# Fitting a minibinder to a helical face of serine acetyltransferase

This site on a Bacillota serine acetyltransferase posed a mixed chemical problem: its helices displayed leucines and aromatic rings right beside arginines. Nonpolar surface generally benefits from burial, whereas charged groups need water or a polar partner. The structures and binding outcomes described here all came from computational prediction, and none was measured.

Target sequence: MSVRQQIIDYSKGDHLGLFWRLFAWRSRTASRRLRAVQTFFLNRSARRHGGYIGKDAAFAGRPMLPHGLHGIYISRYARIGADCCIYQNVTIGEVDRAAPQIRDHCLIGAGAVLVGGITVGDYAKIGAGAVVCFDVPAHATVVAQQPRVIVREEEP

Starting 78-residue minibinder: GEDDEVDERELEEMARELESFLEEILSDPEDREIAEELFAEFGEVLASFVASPDSADARIGSALLEVLERVEGEWRRQ

Predicted complex (target, then binder):
Amino acid sequence: MSVRQQIIDYSKGDHLGLFWRLFAWRSRTASRRLRAVQTFFLNRSARRHGGYIGKDAAFAGRPMLPHGLHGIYISRYARIGADCCIYQNVTIGEVDRAAPQIRDHCLIGAGAVLVGGITVGDYAKIGAGAVVCFDVPAHATVVAQQPRVIVREEEP
Amino acid sequence: GEDDEVDERELEEMARELESFLEEILSDPEDREIAEELFAEFGEVLASFVASPDSADARIGSALLEVLERVEGEWRRQ
């Protein structure tokens, strides 16, 4: 991350240094009791940045978060591959204790909602605002349905 | 139940882990800016454990809070 991007992230509340240190610490800890305490530390840090990451969510690497954790919710059952980019207000949610298995190099656009035990293949791009409850092939692009414009006629 | 019991060896291991983490954070110049926030946030969480009606939580909170306060004291004297 460039020095300029670090300054921008700090000014917007997107500097997550402590959060990422807590994240790494917890991920390498075997003790269940210590992990429970670390989860409280982690959740406090995430909430100060406007987000939530479930205690058992697995990441193959640190995702790129262009706007920090603002509005992000990630289920404890989620699995997220390497080199993913996740924009603000993304929900990665569970249905019946199953959550998305997101492969590598995925981009998840702002406000997207991914739910259930689905697989999102490598290099998939999820368009902003898309609601995805189905498997997405590798290299595919999912786009949100275009909103309808309803214009009322003026009375004569 | 059984998950609510904690022995002295486990508490000591948890205390060493917390101290190691704190020293790692405080040794990084970029992270010193967040030291005040770190001590405040960890203090609030651990105080809630100390106040817990669960005896294991209270013992964990006390052991870890002692570490936090000692490390904070040392840091402020620098």
């Amino acid at each position: 991350m460039s020095v300029r991007q670090q300054i921008i992230d700090y000014s917007k509340g997107d500097h997550l240094g402590l959060f990422w240190r807590l994240f790494a610490w917890r991920s390498r800890t075997a003790s269940r009791r210590l992990r429970a305490v670390q989860t409280f530390f982690l959740n406090r840090s995430a909430r100060r940045h406007g987000g939530y990451i479930g205690k058992d969510a697995a990441f193959a690497g640190r995702p790129m978060l262009p706007h920090g954790l603002h509005g992000i919710y990630i289920s404890r059952y989620a699995r997220i591959g390497a080199d993913c980019c996740i924009y603000q207000n993304v929900t990665i949610g569970e249905v019946d204790r199953a959550a998305p298995q997101i492969r590598d190099h995925c981009l998840i656009g702002a406000g997207a909602v991914l739910v259930g035990g689905i697989t999102v293949g490598d290099y998939a791009k999820i368009g902003a605002g898309a609601v995805v409850c189905f498997d997405v092939p590798a290299h595919a692009t999912v786009v949100a349905q275009q909103p309808r414009v309803i214009v009322r006629e003026e009375e004569p | 139940g059984e998950d609510d019991e904690v022995d002295e060896r486990e508490l000591e291991e948890m205390a060493r882990e917390l101290e190691s983490f704190l020293e790692e954070i405080l040794s990084d110049p970029e992270d010193r800016e967040i030291a005040e926030e770190l001590f405040a946030e960890f203090g609030e969480v651990l105080a809630s454990f100390v106040a817990s009606p669960d005896s294991a939580d209270a013992r964990i909170g006390s052991a870890l809070l002692e570490v936090l306060e000692r490390v904070e004291g040392e840091w402020r004297r620098q």

Substitutions always refer to the binder. Each design was built on and compared with the reference, meaning the best design up to that point.

## The Arg33 end and neighboring helical contacts

With E10L, D28I and L46V, the first design was predicted to bind far less avidly, and it had no reliable placement on the target. Binder Glu10 and Asp28 had formed salt bridges to target Arg33 and Arg21, respectively, while binder Leu46 had touched target Phe41. Removing those charges and shortening the leucine could each have contributed.

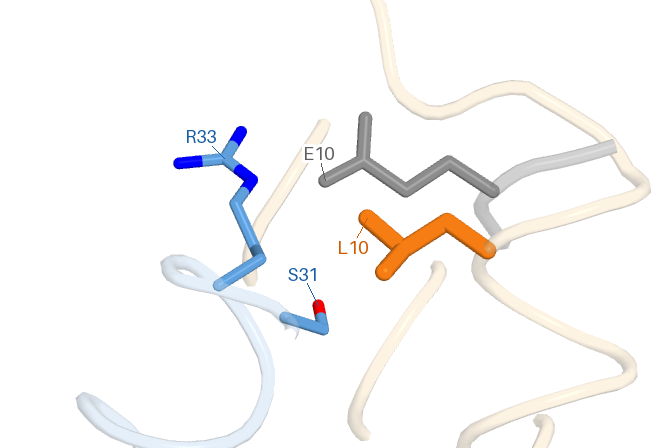
E10L beside target Ser31 and Arg33, with the old side chain gray, the new one orange and target residues blue. Dashes in these pictures mark polar contacts in a single prediction; some don't hold up in repeat predictions, and the text doesn't count them.

The D4E, M14W variant was thought to leave the binder much less able to bind, and no dependable complex emerged. Binder Asp4 had only grazed target Arg33, but Met14, in binder helix 1, had rested against target Arg33 and Leu34. A rigid indole may have fitted poorly where flexible methionine sat.

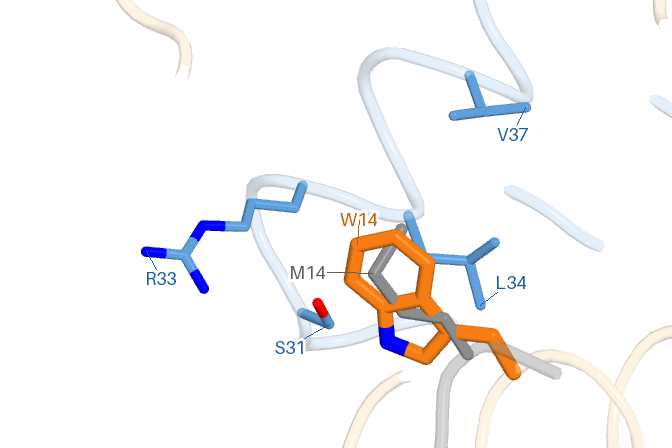
M14W near target Ser31, Arg33, Leu34 and Val37.

For M14W, E17M and L18E, the predicted classification was strongly affinity-reducing, with the binding geometry unresolved. Binder Glu17 had lain against target Leu34, and binder Leu18 against target Trp25. Besides repeating the tryptophan, this design put a charge at a nonpolar contact, a plausible extra cost.

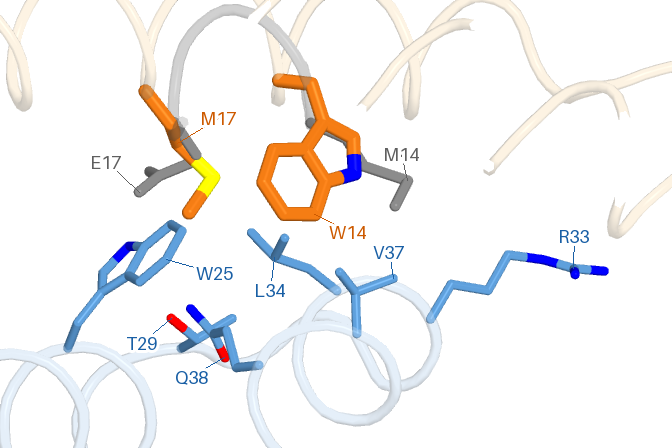
M14W and E17M overlaid on the reference pose, near target Trp25, Arg33 and Leu34.

M14F, E24M and E44Q were expected to give far weaker binding than the reference, and the new contacts could not be trusted. Another ring replaced binder Met14, while the design gave up the charges pairing binder Glu24 with target Arg21 and Arg28, and binder Glu44 with target Arg44.

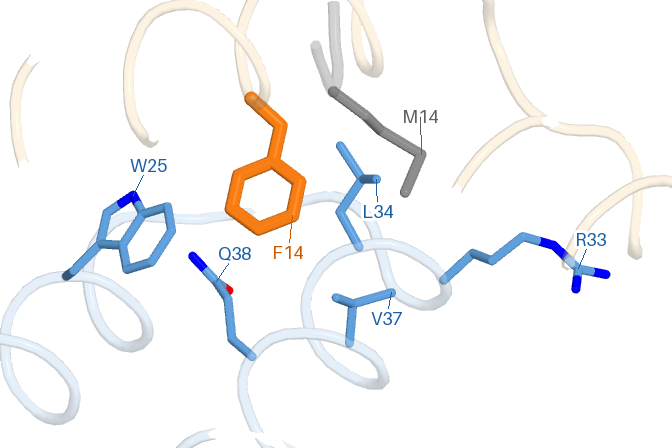
M14F among target Trp25, Arg33, Leu34 and Val37.

## The aromatic patch and its flanks

With V6Q, I34V and F49Y, modelled binding was much less avid. Binder Val34 still met target Leu18, and binder Tyr49 still met target Val37 and Phe40, but position 6 lost its hold on target Arg33. That loss, a smaller side chain at 34 or a partly buried tyrosine hydroxyl might have mattered, though the contacts hardly explained so large a drop.

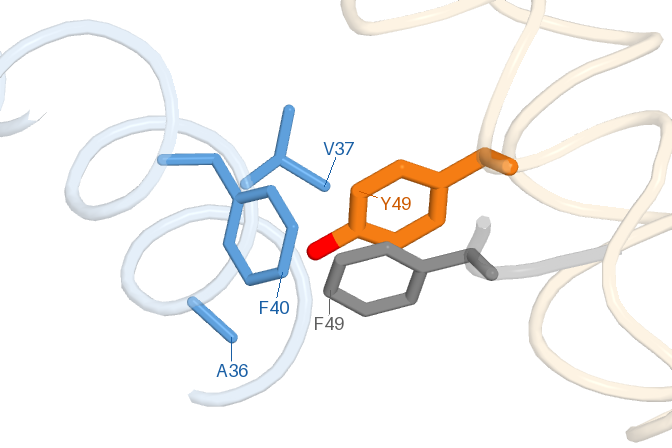
F49Y beside target Ala36, Val37 and Phe40.

The E17D, L18H, E41Q variant was predicted to leave the binder less able to bind. Binder Asp17 gained a hydrogen bond to target Trp25, but neighboring His18 only brushed that ring. Binder Gln41 touched target Ser45 and lacked glutamate's salt bridges to target Arg44 and Arg48. The new hydrogen bond apparently could not offset the lost packing and charge pairing.

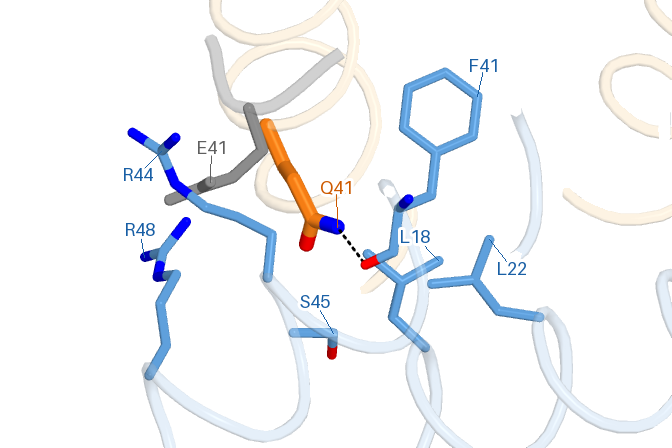
E41Q near target Arg44, Ser45 and Arg48.

E17H, F42Y and V45W were together classed as sharply affinity-reducing in the prediction, which gave no credible docking. In helix 2, binder Phe42 and Val45 had both contacted target Phe41, so enlarging them may have crowded it. The histidine also altered the binder position next to target Leu34.

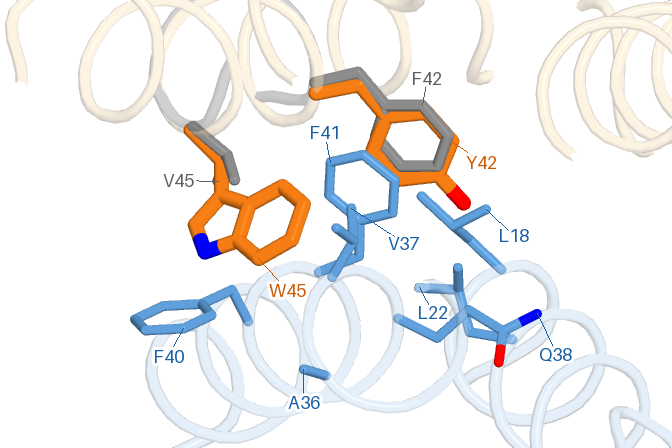
F42Y and V45W overlaid on the reference pose, near target Leu22, Phe40 and Phe41.

One would have expected the E5W, A56E variant to bind far more weakly than the reference, and its placement was uncertain. Binder Glu5 had made a backbone hydrogen bond to target Arg33, which binder Ala56 scarcely reached. Those contacts offered no clear explanation, especially as a glutamate near arginine might have seemed attractive.

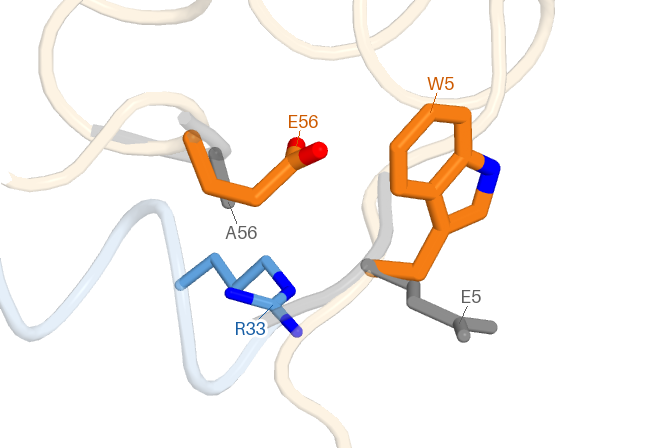
E5W and A56E around target Arg33.

With E37W and V45F, the binder was expected to bind much less avidly, and no convincing arrangement was found. Binder Glu37 had paired with target Arg48, and tryptophan could not supply that charge. Phenylalanine again put a large ring at binder position 45, where compact valine had met target Phe41.

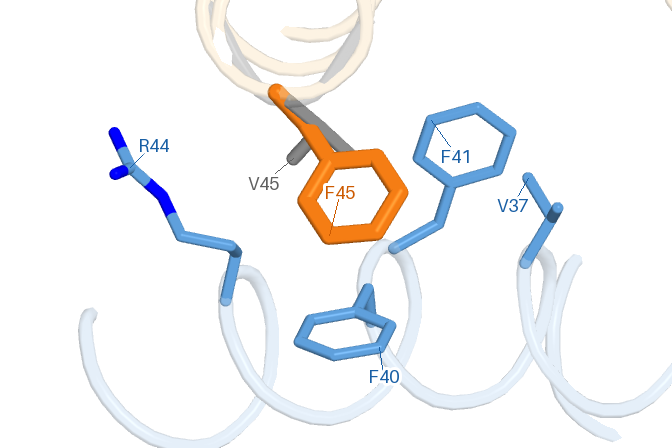
V45F overlaid on the reference pose, near target Val37, Phe40, Phe41 and Arg44.

The F42M, P53D variant was predicted to leave the binder better able to bind. Binder Phe42 had contacted target Leu22 and Phe41, whereas methionine met target Phe41 and, in this model, Trp25. Binder Glu41 also shifted its packing from target Arg48 to Arg44. A flexible nonpolar chain may have settled more easily among the rings. Binder Asp53 made no lasting contact, but its charge could have helped near this basic surface. Both substitutions were carried forward into the new reference.

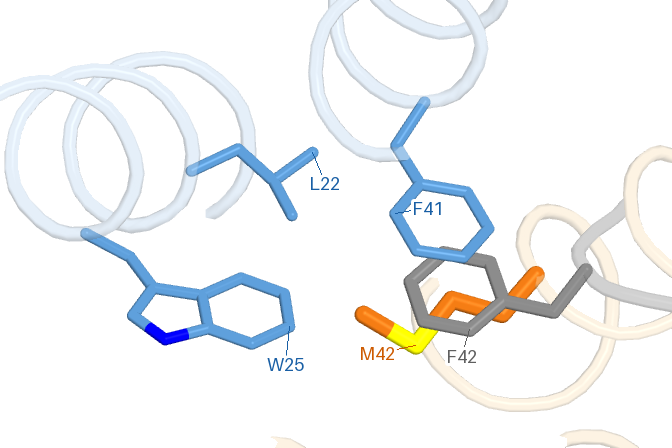
F42M among target Leu22, Trp25 and Phe41.

For V6Q, M14H and A56F, the computed verdict was strongly affinity-reducing. Binder His14 kept touching target Leu34 and hydrogen-bonded to target Ser31, but positions 5, 6 and 14 all lost contacts with target Arg33. Binder Phe56 and Asp7 engaged that arginine instead, apparently without making up for the original arrangement.

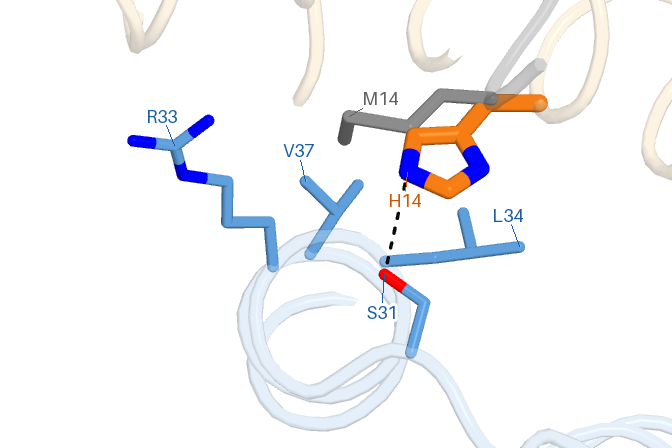
M14H near target Ser31, Arg33, Leu34 and Val37.

## The His15 loop and the surface along binder helix 2

D31L, I34E and A40E were expected to give tighter binding than the reference. Binder Leu31 traded aspartate's salt bridge to target Arg21 for packing against target Gly17 and Arg21, while binder Glu24 and Asp28 regained salt bridges to that arginine. Binder Ile34 had simply rested on target Gly17 and Leu18; glutamate also hydrogen-bonded to their backbone and to target His15. Binder Glu40 reached target Arg48, forming a salt bridge where alanine had made no stable contact.

Backbone NH groups at the start of a helix often lack partners, so a carboxylate plausibly suited this spot, although no substitution was tested alone. All three were carried forward into the reference.

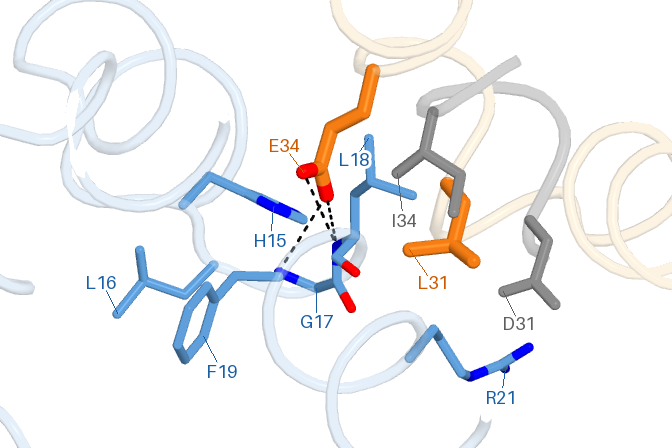
I34E and D31L beside target His15, Gly17, Leu18 and Arg21.

With L38Y, M42Q and F49Y, binding was predicted to be less avid. Binder Tyr38 reached well beyond leucine's contact with target Leu18, as far as target Phe41 and Arg48, and binder Gln42 added a hydrogen bond to target Arg44. However, binder Tyr49 lost target Val37, binder Met14 lost target Leu34, and binder Glu34 lost its bond to the target Leu18 backbone. The added contacts seemed to come at the expense of fit elsewhere.

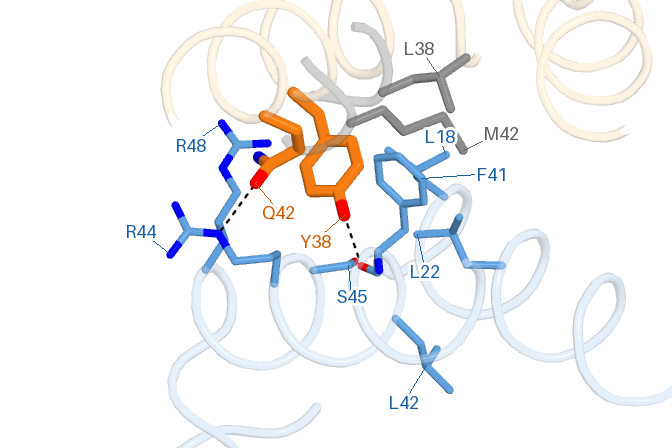
L38Y and M42Q among target Leu18, Phe41, Arg44 and Arg48.

The V6Y, M14R, E37P variant was modelled as far less able to bind, with no trustworthy orientation. Binder Val6 and Met14 had adjoined target Arg33, which might repel an incoming arginine. Proline probably disturbed binder helix 2, and it removed the glutamate that by then hydrogen-bonded to target Ser45 and His49.

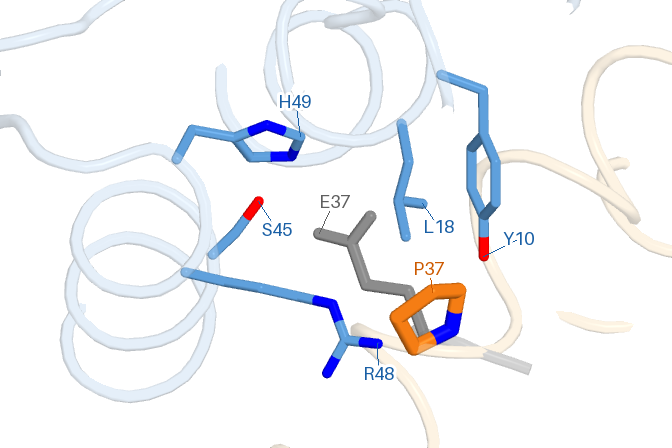
E37P overlaid on the reference pose, near target Ser45, Arg48 and His49.

E10L, L38Y and M42I received a prediction of greatly reduced affinity, and the complex was poorly defined. Binder position 10 again lost the charge that paired with target Arg33. Bulky tyrosine and branched isoleucine may also have upset packing against target Leu18 and Phe41, respectively.

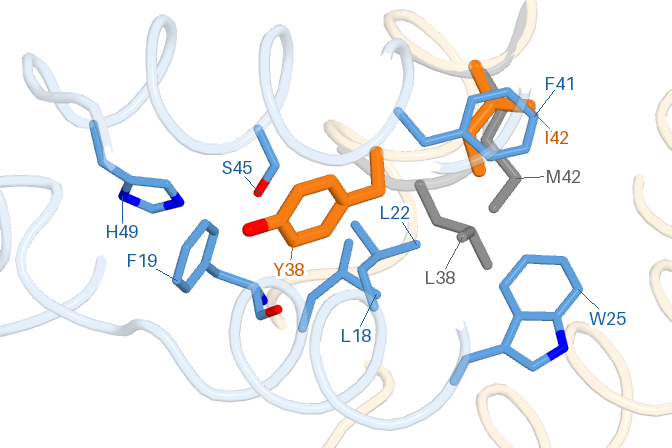
L38Y and M42I overlaid on the reference pose, near target Leu18, Leu22 and Phe41.

## Binder helix 1 against Trp25 and Leu34

One would have expected E17L, E24Q and F49M to weaken binding greatly relative to the reference, and no secure placement emerged. Leucine had looked compatible with target Leu34, but binder Gln24 could not form salt bridges to target Arg21 and Arg28, and binder Met49 lacked the ring that had covered target Val37 and Phe40.

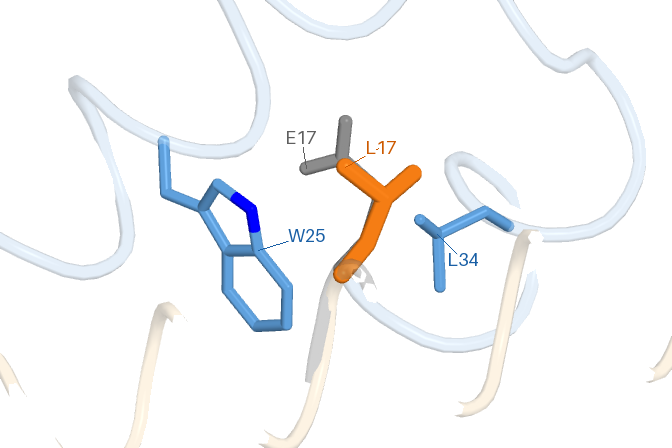
E17L overlaid on the reference pose, beside target Trp25 and Leu34.

With V6I, M14Q and L18V, the binder was predicted to bind far less avidly. Binder positions 6 and 14 let go of target Arg33, although binder Val18 touched target Trp25 and Leu34. The whole binder shifted, its Glu24 losing target Arg28 and its Glu34 finding target Ser45 and His49. Looser packing at one end may have allowed the move.

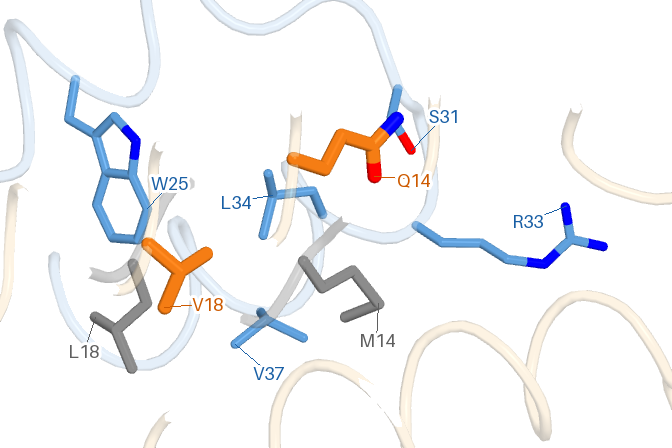
M14Q and L18V near target Trp25, Arg33 and Leu34.

The R16A, L18V, E33G variant was expected to leave the binder about as able to bind as before, and it was not adopted. Binder position 16 stayed clear of the target, position 33 still only skimmed target Tyr10, and Val18 preserved the contact with target Trp25, now joined by binder Glu17. This tolerance suggested that the preceding design's loss owed more to V6I or M14Q than to L18V.

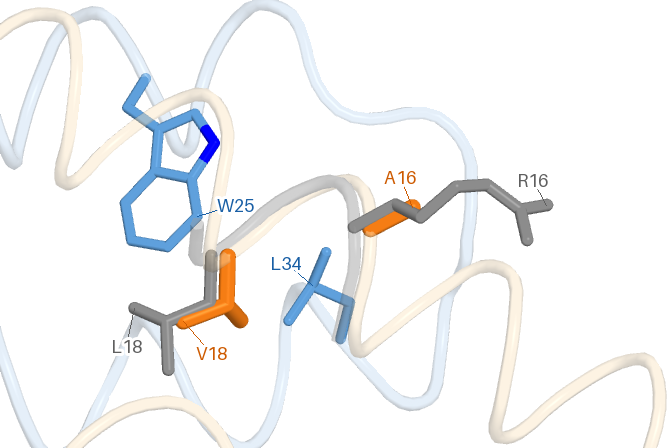
L18V and R16A with target Trp25 and Leu34.

## The whole interface

The best design carried D31L, I34E, A40E, F42M and P53D. It was predicted to bind far better than the starting binder, with a confidently modelled interface.

Final sequence: GEDDEVDERELEEMARELESFLEEILSDPELREEAEELFEEMGEVLASFVASDDSADARIGSALLEVLERVEGEWRRQ

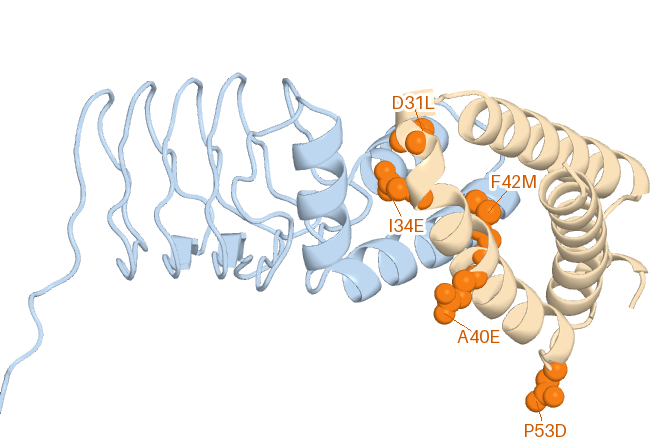
The final complex, with the target pale blue, the binder pale orange and side chains that differ from the start as orange spheres.

The predictions favored a nonpolar center edged with acidic side chains. Binder Leu18 and Phe21 covered target Trp25, binder Ile25 and Leu38 met target Leu18, and binder Met42, Val45, Leu46 and Phe49 covered the patch formed by target Val37, Phe40 and Phe41. Binder Val6 and Met14 lay against target Arg33.

Around that center, the favored design placed carboxylates at binder position 10 for target Arg33, at 24 and 28 for the target Arg21 region, and at 40, 41 and 44 for target Arg44 and Arg48. Binder Glu34 and Glu37 supplied hydrogen bonds, while position 31 accepted leucine with nearby acids serving target Arg21.

The predictions disfavored designs that replaced binder Val6, Met14 or Phe49, put large rings at 38 or 45, put polar residues at 18, or removed the acids at 10, 24, 37 or 41. Because those substitutions always came with others, each warning is an inference. Overall, predicted binding favored keeping the nonpolar fit compact and placing acids where the target offered them a partner.